Interviewer: The target is an ATP/GTP-binding protein from Acidipropionibacterium.

Target sequence: MSAAASVRLPGPSVGVDPDPSVNRWHIVAVGQPLWLYDGSVARVTSTASNGGVTVAITAVRSSVSFDMGESVVRCTSMSRRPVSADPRAASPDCGYRYQKRGDRLVTATASWTVSWSALGQSGTLPMTRTASRTLPVRELLSVNVRPS

Starting minibinder: DRDRDRSYFYFYRRRGRVYFYLYIGGGNYRRLLRALFQALARNADADEIRIYIIRDRDVDSKDVRRIAKIIRLFVSYISNDGKDITVTVRVLD

Predicted structure:
Amino acid sequence: MSAAASVRLPGPSVGVDPDPSVNRWHIVAVGQPLWLYDGSVARVTSTASNGGVTVAITAVRSSVSFDMGESVVRCTSMSRRPVSADPRAASPDCGYRYQKRGDRLVTATASWTVSWSALGQSGTLPMTRTASRTLPVRELLSVNVRPS
Amino acid sequence: DRDRDRSYFYFYRRRGRVYFYLYIGGGNYRRLLRALFQALARNADADEIRIYIIRDRDVDSKDVRRIAKIIRLFVSYISNDGKDITVTVRVLD
């Protein structure tokens, strides 16, 4: 019996709404309400068999901590920002606003509970996964706009 | 039952490498799995895991192969994306 393809415990995807890539300057503004999220799946089920041996694994991500550089945000739920949301709307469950400009290294740490079974035994294990991303945080300056 | 309590392991870590020594002396070696998986998971940041399996001469080689397969499957699951943990399993007779 061939082994089933294994699914690794994924690293988090450091998600930021609105993502800087969607504006033409590719930045995050100081004071901008950011909605933080992990873009990776929150549940993984894997069963692997090889030569009469089966290992079954179910993993659930229970929380993500985001080290924003200035402080740490700990989240158990992470709503996505609707595309049409008011620019000033804050995340209801996982948000942050930078106070100072700079290139910020954001490190997400996802906390997982891994449940396994094999050979009539079973158990749970805590595991973490991390990923990092740099956000260019800038101050938006007022400019005089001549009549449009 | 005299088979049941003769299996155990210990491990130690040096830099990016972790060494596991598993003694399979018969009995219910399956009861090692919980502690073994806990130790493997705690060392998921290692570059290499070396596993030496020492079996009692009366232990069926099938049991050793089962343990080796289970270890490889579990470590494959806990490996980070883009970085594989090198797993070396050697049976010492």

Designer: All structures and outcomes here are computed predictions, and none has been checked by experiment.

Interviewer: What happens with Leu33→Val/Phe37→Tyr/Asp84→Leu in the binder?

Designer: The modelled interface deteriorates sharply, leaving no reliable pose. Originally, Leu33 and Phe37 in the first helix rest on target Trp116, while loop residue Asp84 forms a salt bridge with target Arg8. Any of the three mutations could be responsible.

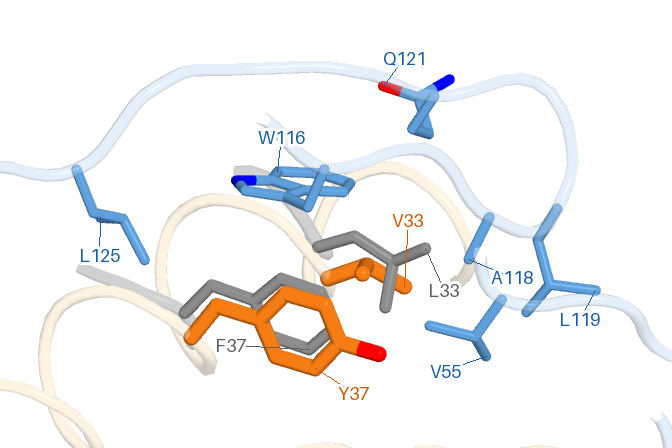
Leu33→Val/Phe37→Tyr near target Trp116, Leu119 and Leu125, with old side chains gray, new ones orange and target residues blue. In every panel, a dashed line is a polar contact in that particular model; a bond that most other predictions lack is treated as absent in the text.

Interviewer: And Leu33→Val/Asn80→Ala?

Designer: The modelled interface holds about level, so the starting sequence remains the working design. Valine keeps leucine's contacts with target Trp116, Leu119 and Gln121, losing Ala118. In the loop, alanine gives up a hydrogen bond to target Arg129. Val33 alone therefore seems unlikely to explain the previous collapse.

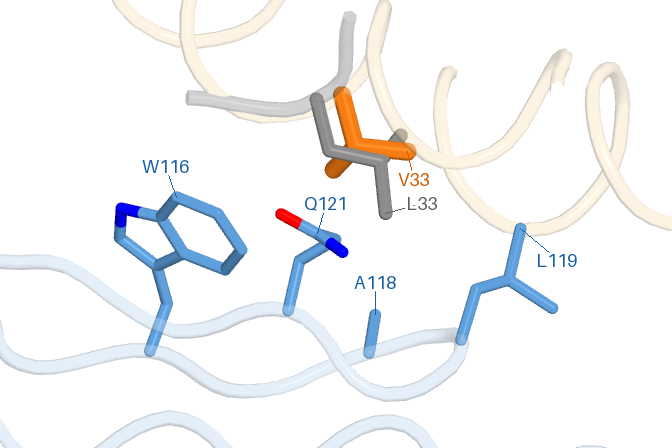
Leu33→Val beside target Trp116, Ala118, Leu119 and Gln121.

Interviewer: What about Ile70→Trp/Ser76→Asn, in the second helix?

Designer: They bring a severe deterioration, with no dependable pose predicted. Ile70 had nestled against target Val53, Val55 and Leu119, and Ser76 had hydrogen-bonded to target Ser6. Tryptophan may be too bulky there, though its effect cannot be separated from asparagine's.

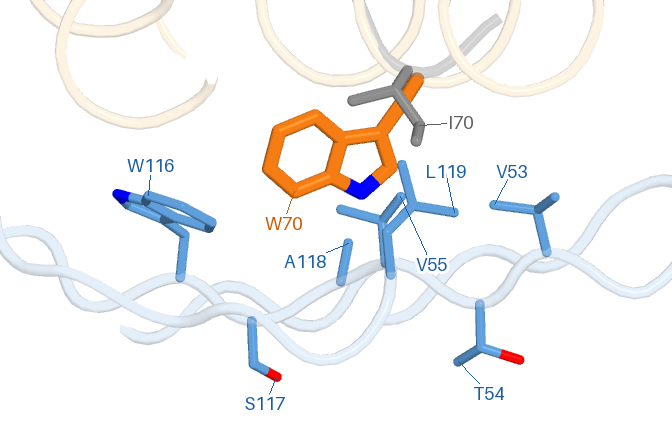
Ile70→Trp among target Val53, Val55 and Leu119.

Interviewer: How does Arg34→Pro/Lys69→Phe/Asn80→Asp fare?

Designer: The modelled interface improves, and this becomes the working design. In the second helix, Lys69 reached only target Asn50, whereas phenylalanine also covers Ala48, Ser49 and Val55. Pro34 retains contact with target Trp116 but loses arginine's hydrogen bond to the Ser122 backbone, and Asp80 merely grazes target Arg8 and Arg129. The ring's broader coverage of the target's strands is a plausible cause, but it isn't isolated.

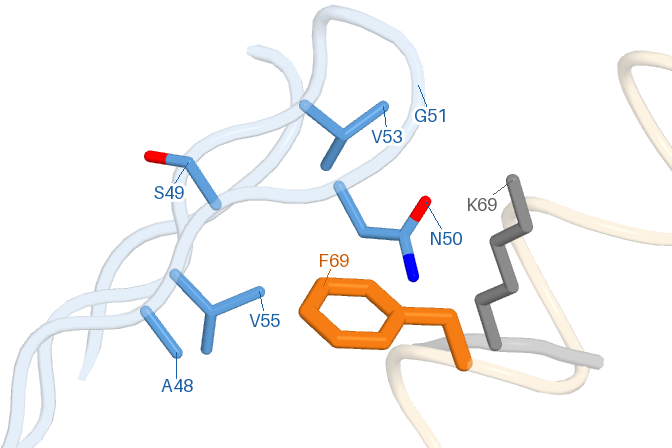
Lys69→Phe beside target Ala48, Ser49, Asn50 and Val55.

Interviewer: From there, what does Arg66→Leu/Tyr77→Asn do?

Designer: It makes the modelled interface deteriorate greatly. Both sit in the second helix. Leu66 still meets target Val53 but drops a hydrogen bond to the Gly51 backbone. Tyr77 lay against target Val7, Val44, Ser46, Ile57 and Ala59; asparagine keeps only Ile57 and a hydrogen bond to Ser46, probably leaving this largely nonpolar pocket underfilled.

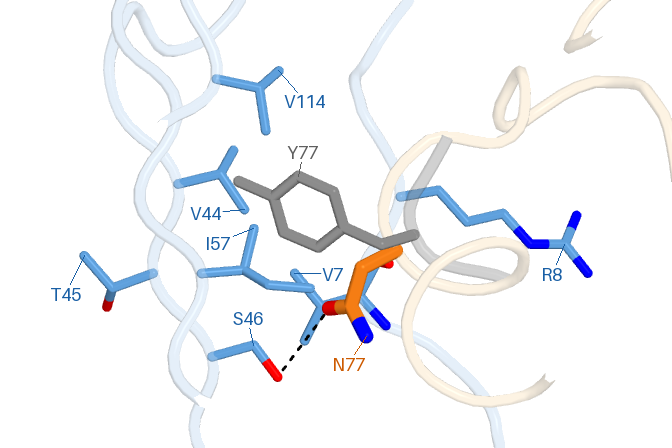
Tyr77→Asn near target Val7, Val44, Ser46 and Ile57.

Interviewer: And Tyr29→Gln/Tyr77→Gln/Asp81→Thr?

Designer: The deterioration is large here too. Position 29, in the first helix, loses target Leu119, and position 81, in the loop, loses target Pro10 and Gly11. Gln77 hydrogen-bonds to target Ala5, Val7 and Ser46 but leaves Val44 and Ala59. Those polar contacts apparently cannot offset the combined losses.

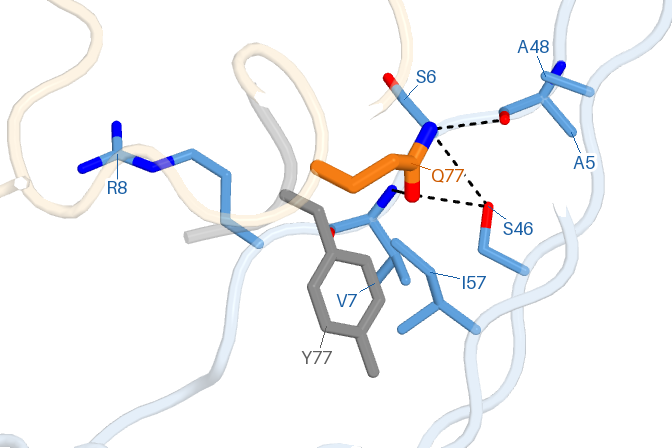
Tyr77→Gln near target Ala5, Val7, Ser46 and Ile57.

Interviewer: What comes of Gln38→His/Asp80→Leu?

Designer: Little changes in the modelled interface, and the working design stays. His38, in the first helix, settles against target Leu125, and Leu80 against target Arg129, both previously just brushed. Binder Leu33 meanwhile loses target Gln121. Closer contact at these two positions brings no evident net gain.

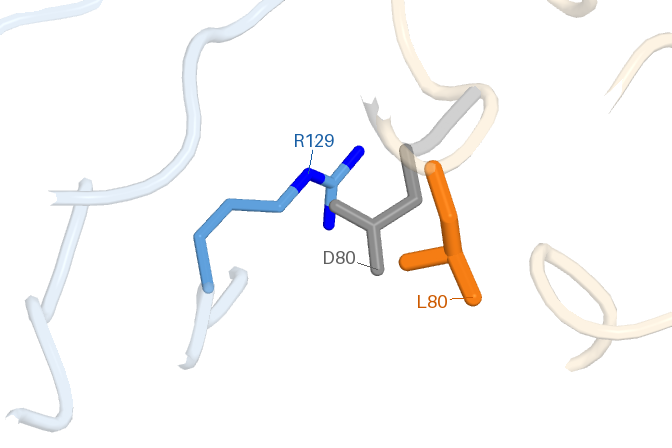
Asp80→Leu beside target Arg129.

Interviewer: How about Ile70→Arg/Asp80→Glu/Lys83→Arg?

Designer: The modelled interface deteriorates. Arg70 keeps target Leu119 and reaches Thr54 and Val55, but abandons Val53. In the loop, Glu80 and Arg83 gain backbone hydrogen bonds with target Arg8. Placing a charge among nonpolar side chains at 70 may cost more than those bonds return.

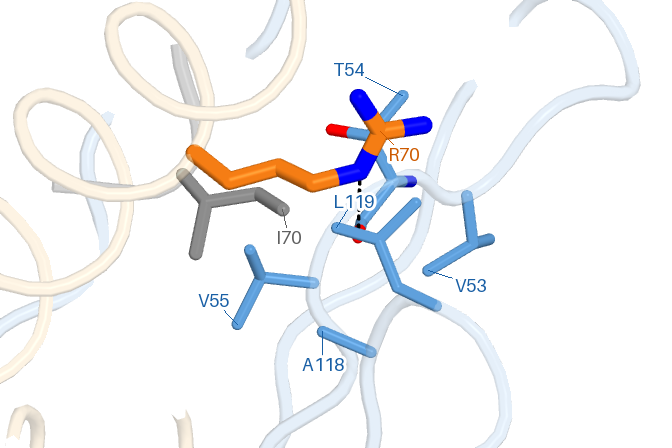
Ile70→Arg near target Val53, Thr54, Val55 and Leu119.

Interviewer: What is predicted for Tyr29→Ile/Phe69→Gln?

Designer: A steep deterioration. Ile29 fails to hold target Leu119, and Gln69 only skims target Asn50, Gly51 and Val53, leaving Ala48 and Val55. Each helix loses an aromatic contact, and either loss could matter.

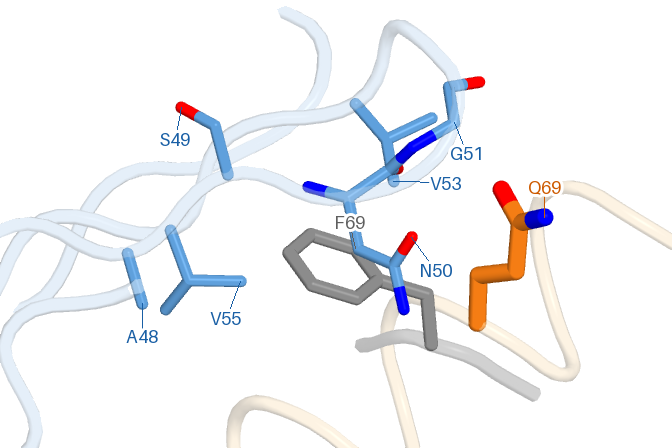
Phe69→Gln near target Ala48, Asn50, Val53 and Val55.

Interviewer: And Ala44→Gly/Tyr77→Gln?

Designer: Again the modelled interface deteriorates heavily. Binder Ala44, in a loop, had only a faint contact with target Met127 to lose. Gln77 hydrogen-bonds to target Ser6, Val7 and Ser46, but gives up Val44, Ala59 and the backbone pairing with Leu9. That points toward the missing ring, although glycine might also loosen the binder.

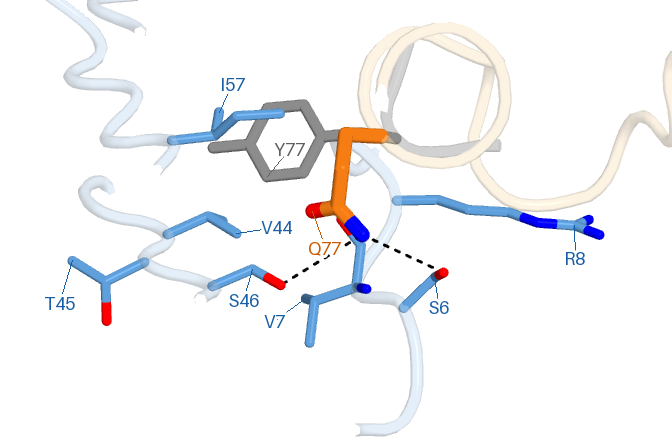
Tyr77→Gln beside target Ser6, Val7, Val44 and Ser46.

Interviewer: Where does Leu33→Gly/Phe69→Ala lead?

Designer: To a drastic deterioration, without a trustworthy pose. The mutations remove the side chain facing target Trp116 and Leu119, along with the ring covering target Ala48 and Val55. Both helices presumably lose grip, and glycine also tends to destabilize helices.

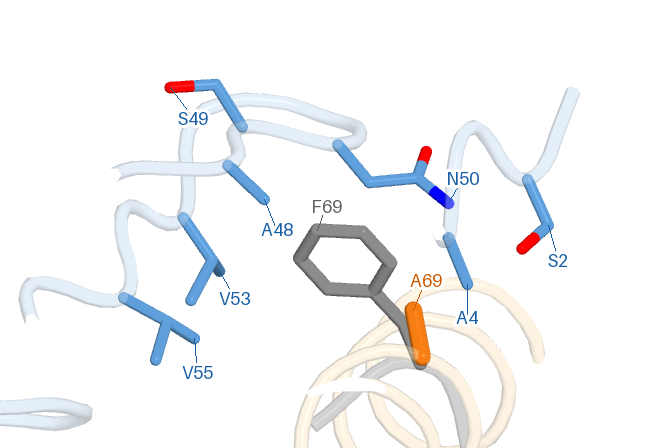
Phe69→Ala near target Ala48, Ser49, Asn50 and Val55.

Interviewer: What about Arg30→Gly/Leu33→His?

Designer: The modelled interface deteriorates badly. In the first helix, Gly30 hardly reaches target Leu119 and Gln121, where arginine rested, and His33 holds none of leucine's contacts steadily. Since valine was tolerated at 33, a nonpolar side chain seems preferable, but Gly30 may share the blame.

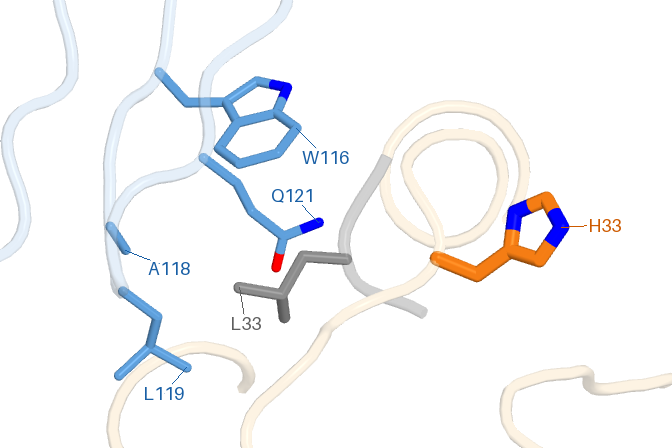
Leu33→His near target Trp116, Ala118, Leu119 and Gln121.

Interviewer: How does Phe69→Leu/Tyr77→Val/Asp81→Asn compare?

Designer: The modelled interface deteriorates, though less than in the variants with asparagine or glutamine at 77. Leu69 touches only target Asn50. Val77 keeps target Ile57 and the Leu9 backbone bond, while Asn81 keeps target Pro10 but loses Gly11. Being nonpolar may not suffice at 69 and 77, where the rings reach further.

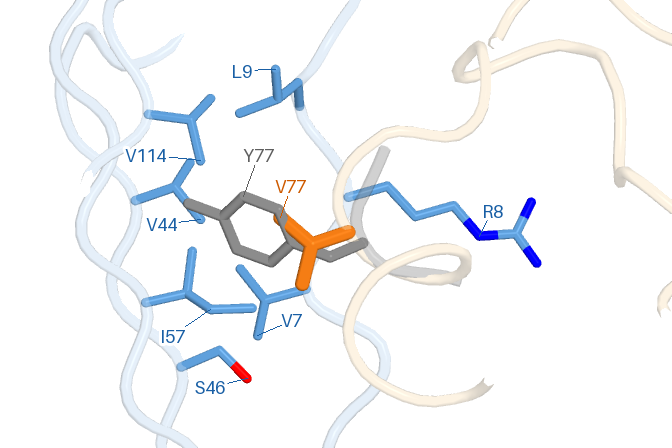
Tyr77→Val among target Val7, Leu9, Val44 and Ile57.

Interviewer: And Phe69→Glu/Phe74→Tyr?

Designer: That pair causes a major deterioration. Glu69 hydrogen-bonds to target Asn50 and meets Val53, but uncovers Ala48 and Val55. Tyr74, also in the second helix, scarcely touches target Leu125, which phenylalanine lay against. Added polarity probably suits these nonpolar surfaces poorly.

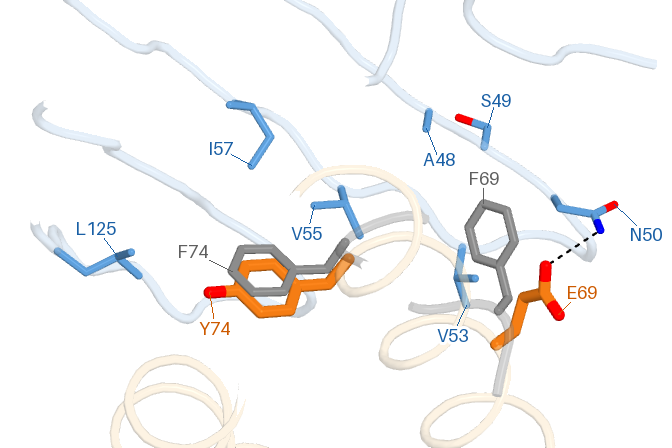
Phe69→Glu/Phe74→Tyr near target Ala48, Asn50, Val55 and Leu125.

Interviewer: What happens with Tyr77→Phe/Ser79→Thr?

Designer: The modelled interface improves, and both mutations join the working design. Phe77 loses tyrosine's hydrogen bonds to the target Val44 and Ala59 backbones, yet keeps its packing and adds target Arg8, Leu9 and Val114. The ring thus seems to matter more than the hydroxyl. Loop position 79 also moves its backbone hydrogen bond from target Arg129 to Arg8, so the credit may be shared.

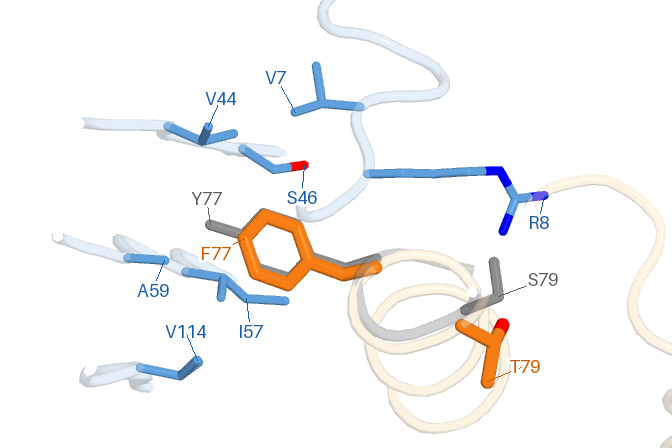
Tyr77→Phe/Ser79→Thr near target Arg8, Val44, Ile57 and Val114.

Interviewer: Which design is best overall?

Designer: That one, carrying Arg34→Pro/Lys69→Phe/Tyr77→Phe/Ser79→Thr/Asn80→Asp. Its modelled interface is greatly improved over the start and is confidently predicted.

Final sequence: DRDRDRSYFYFYRRRGRVYFYLYIGGGNYRRLLPALFQALARNADADEIRIYIIRDRDVDSKDVRRIAFIIRLFVSFITDDGKDITVTVRVLD

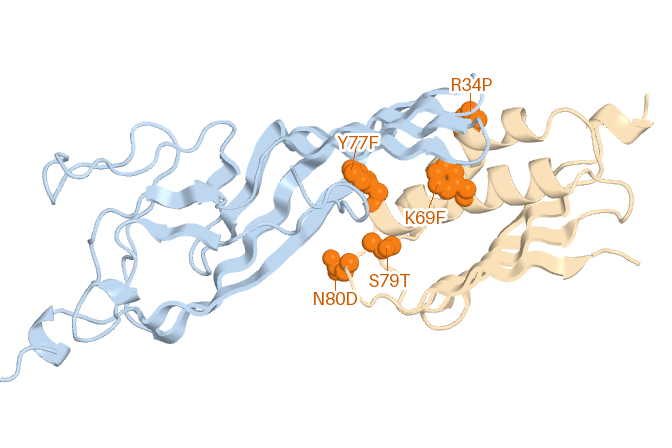
The final complex, with the target pale blue, the binder pale orange and side chains that differ from the start as orange spheres.

Interviewer: So what does this target want from a binder?

Designer: The predictions favor two helices laying nonpolar side chains across its strands. The second helix does best with phenylalanine at 77, against target Val44, Ile57 and Val114, and at 69, over target Ala48 and Val55. Between them, binder Ile70, Leu73 and Phe74 cover target Val53, Val55, Leu119 and Leu125. The first helix supplies leucine or valine at 33 and Phe37 for target Trp116, with Tyr29 and Arg30 on target Leu119. In the final model, binder Asp80 and Asp81 form salt bridges with target Arg129 and Arg8, respectively, though position 80 appears tolerant.

The predictions argue against replacing the rings at 69 and 77 with small or polar side chains, putting bulk or charge at 70, and placing glycine at the first helix's contacts. Because every variant combines mutations, these preferences remain inferences.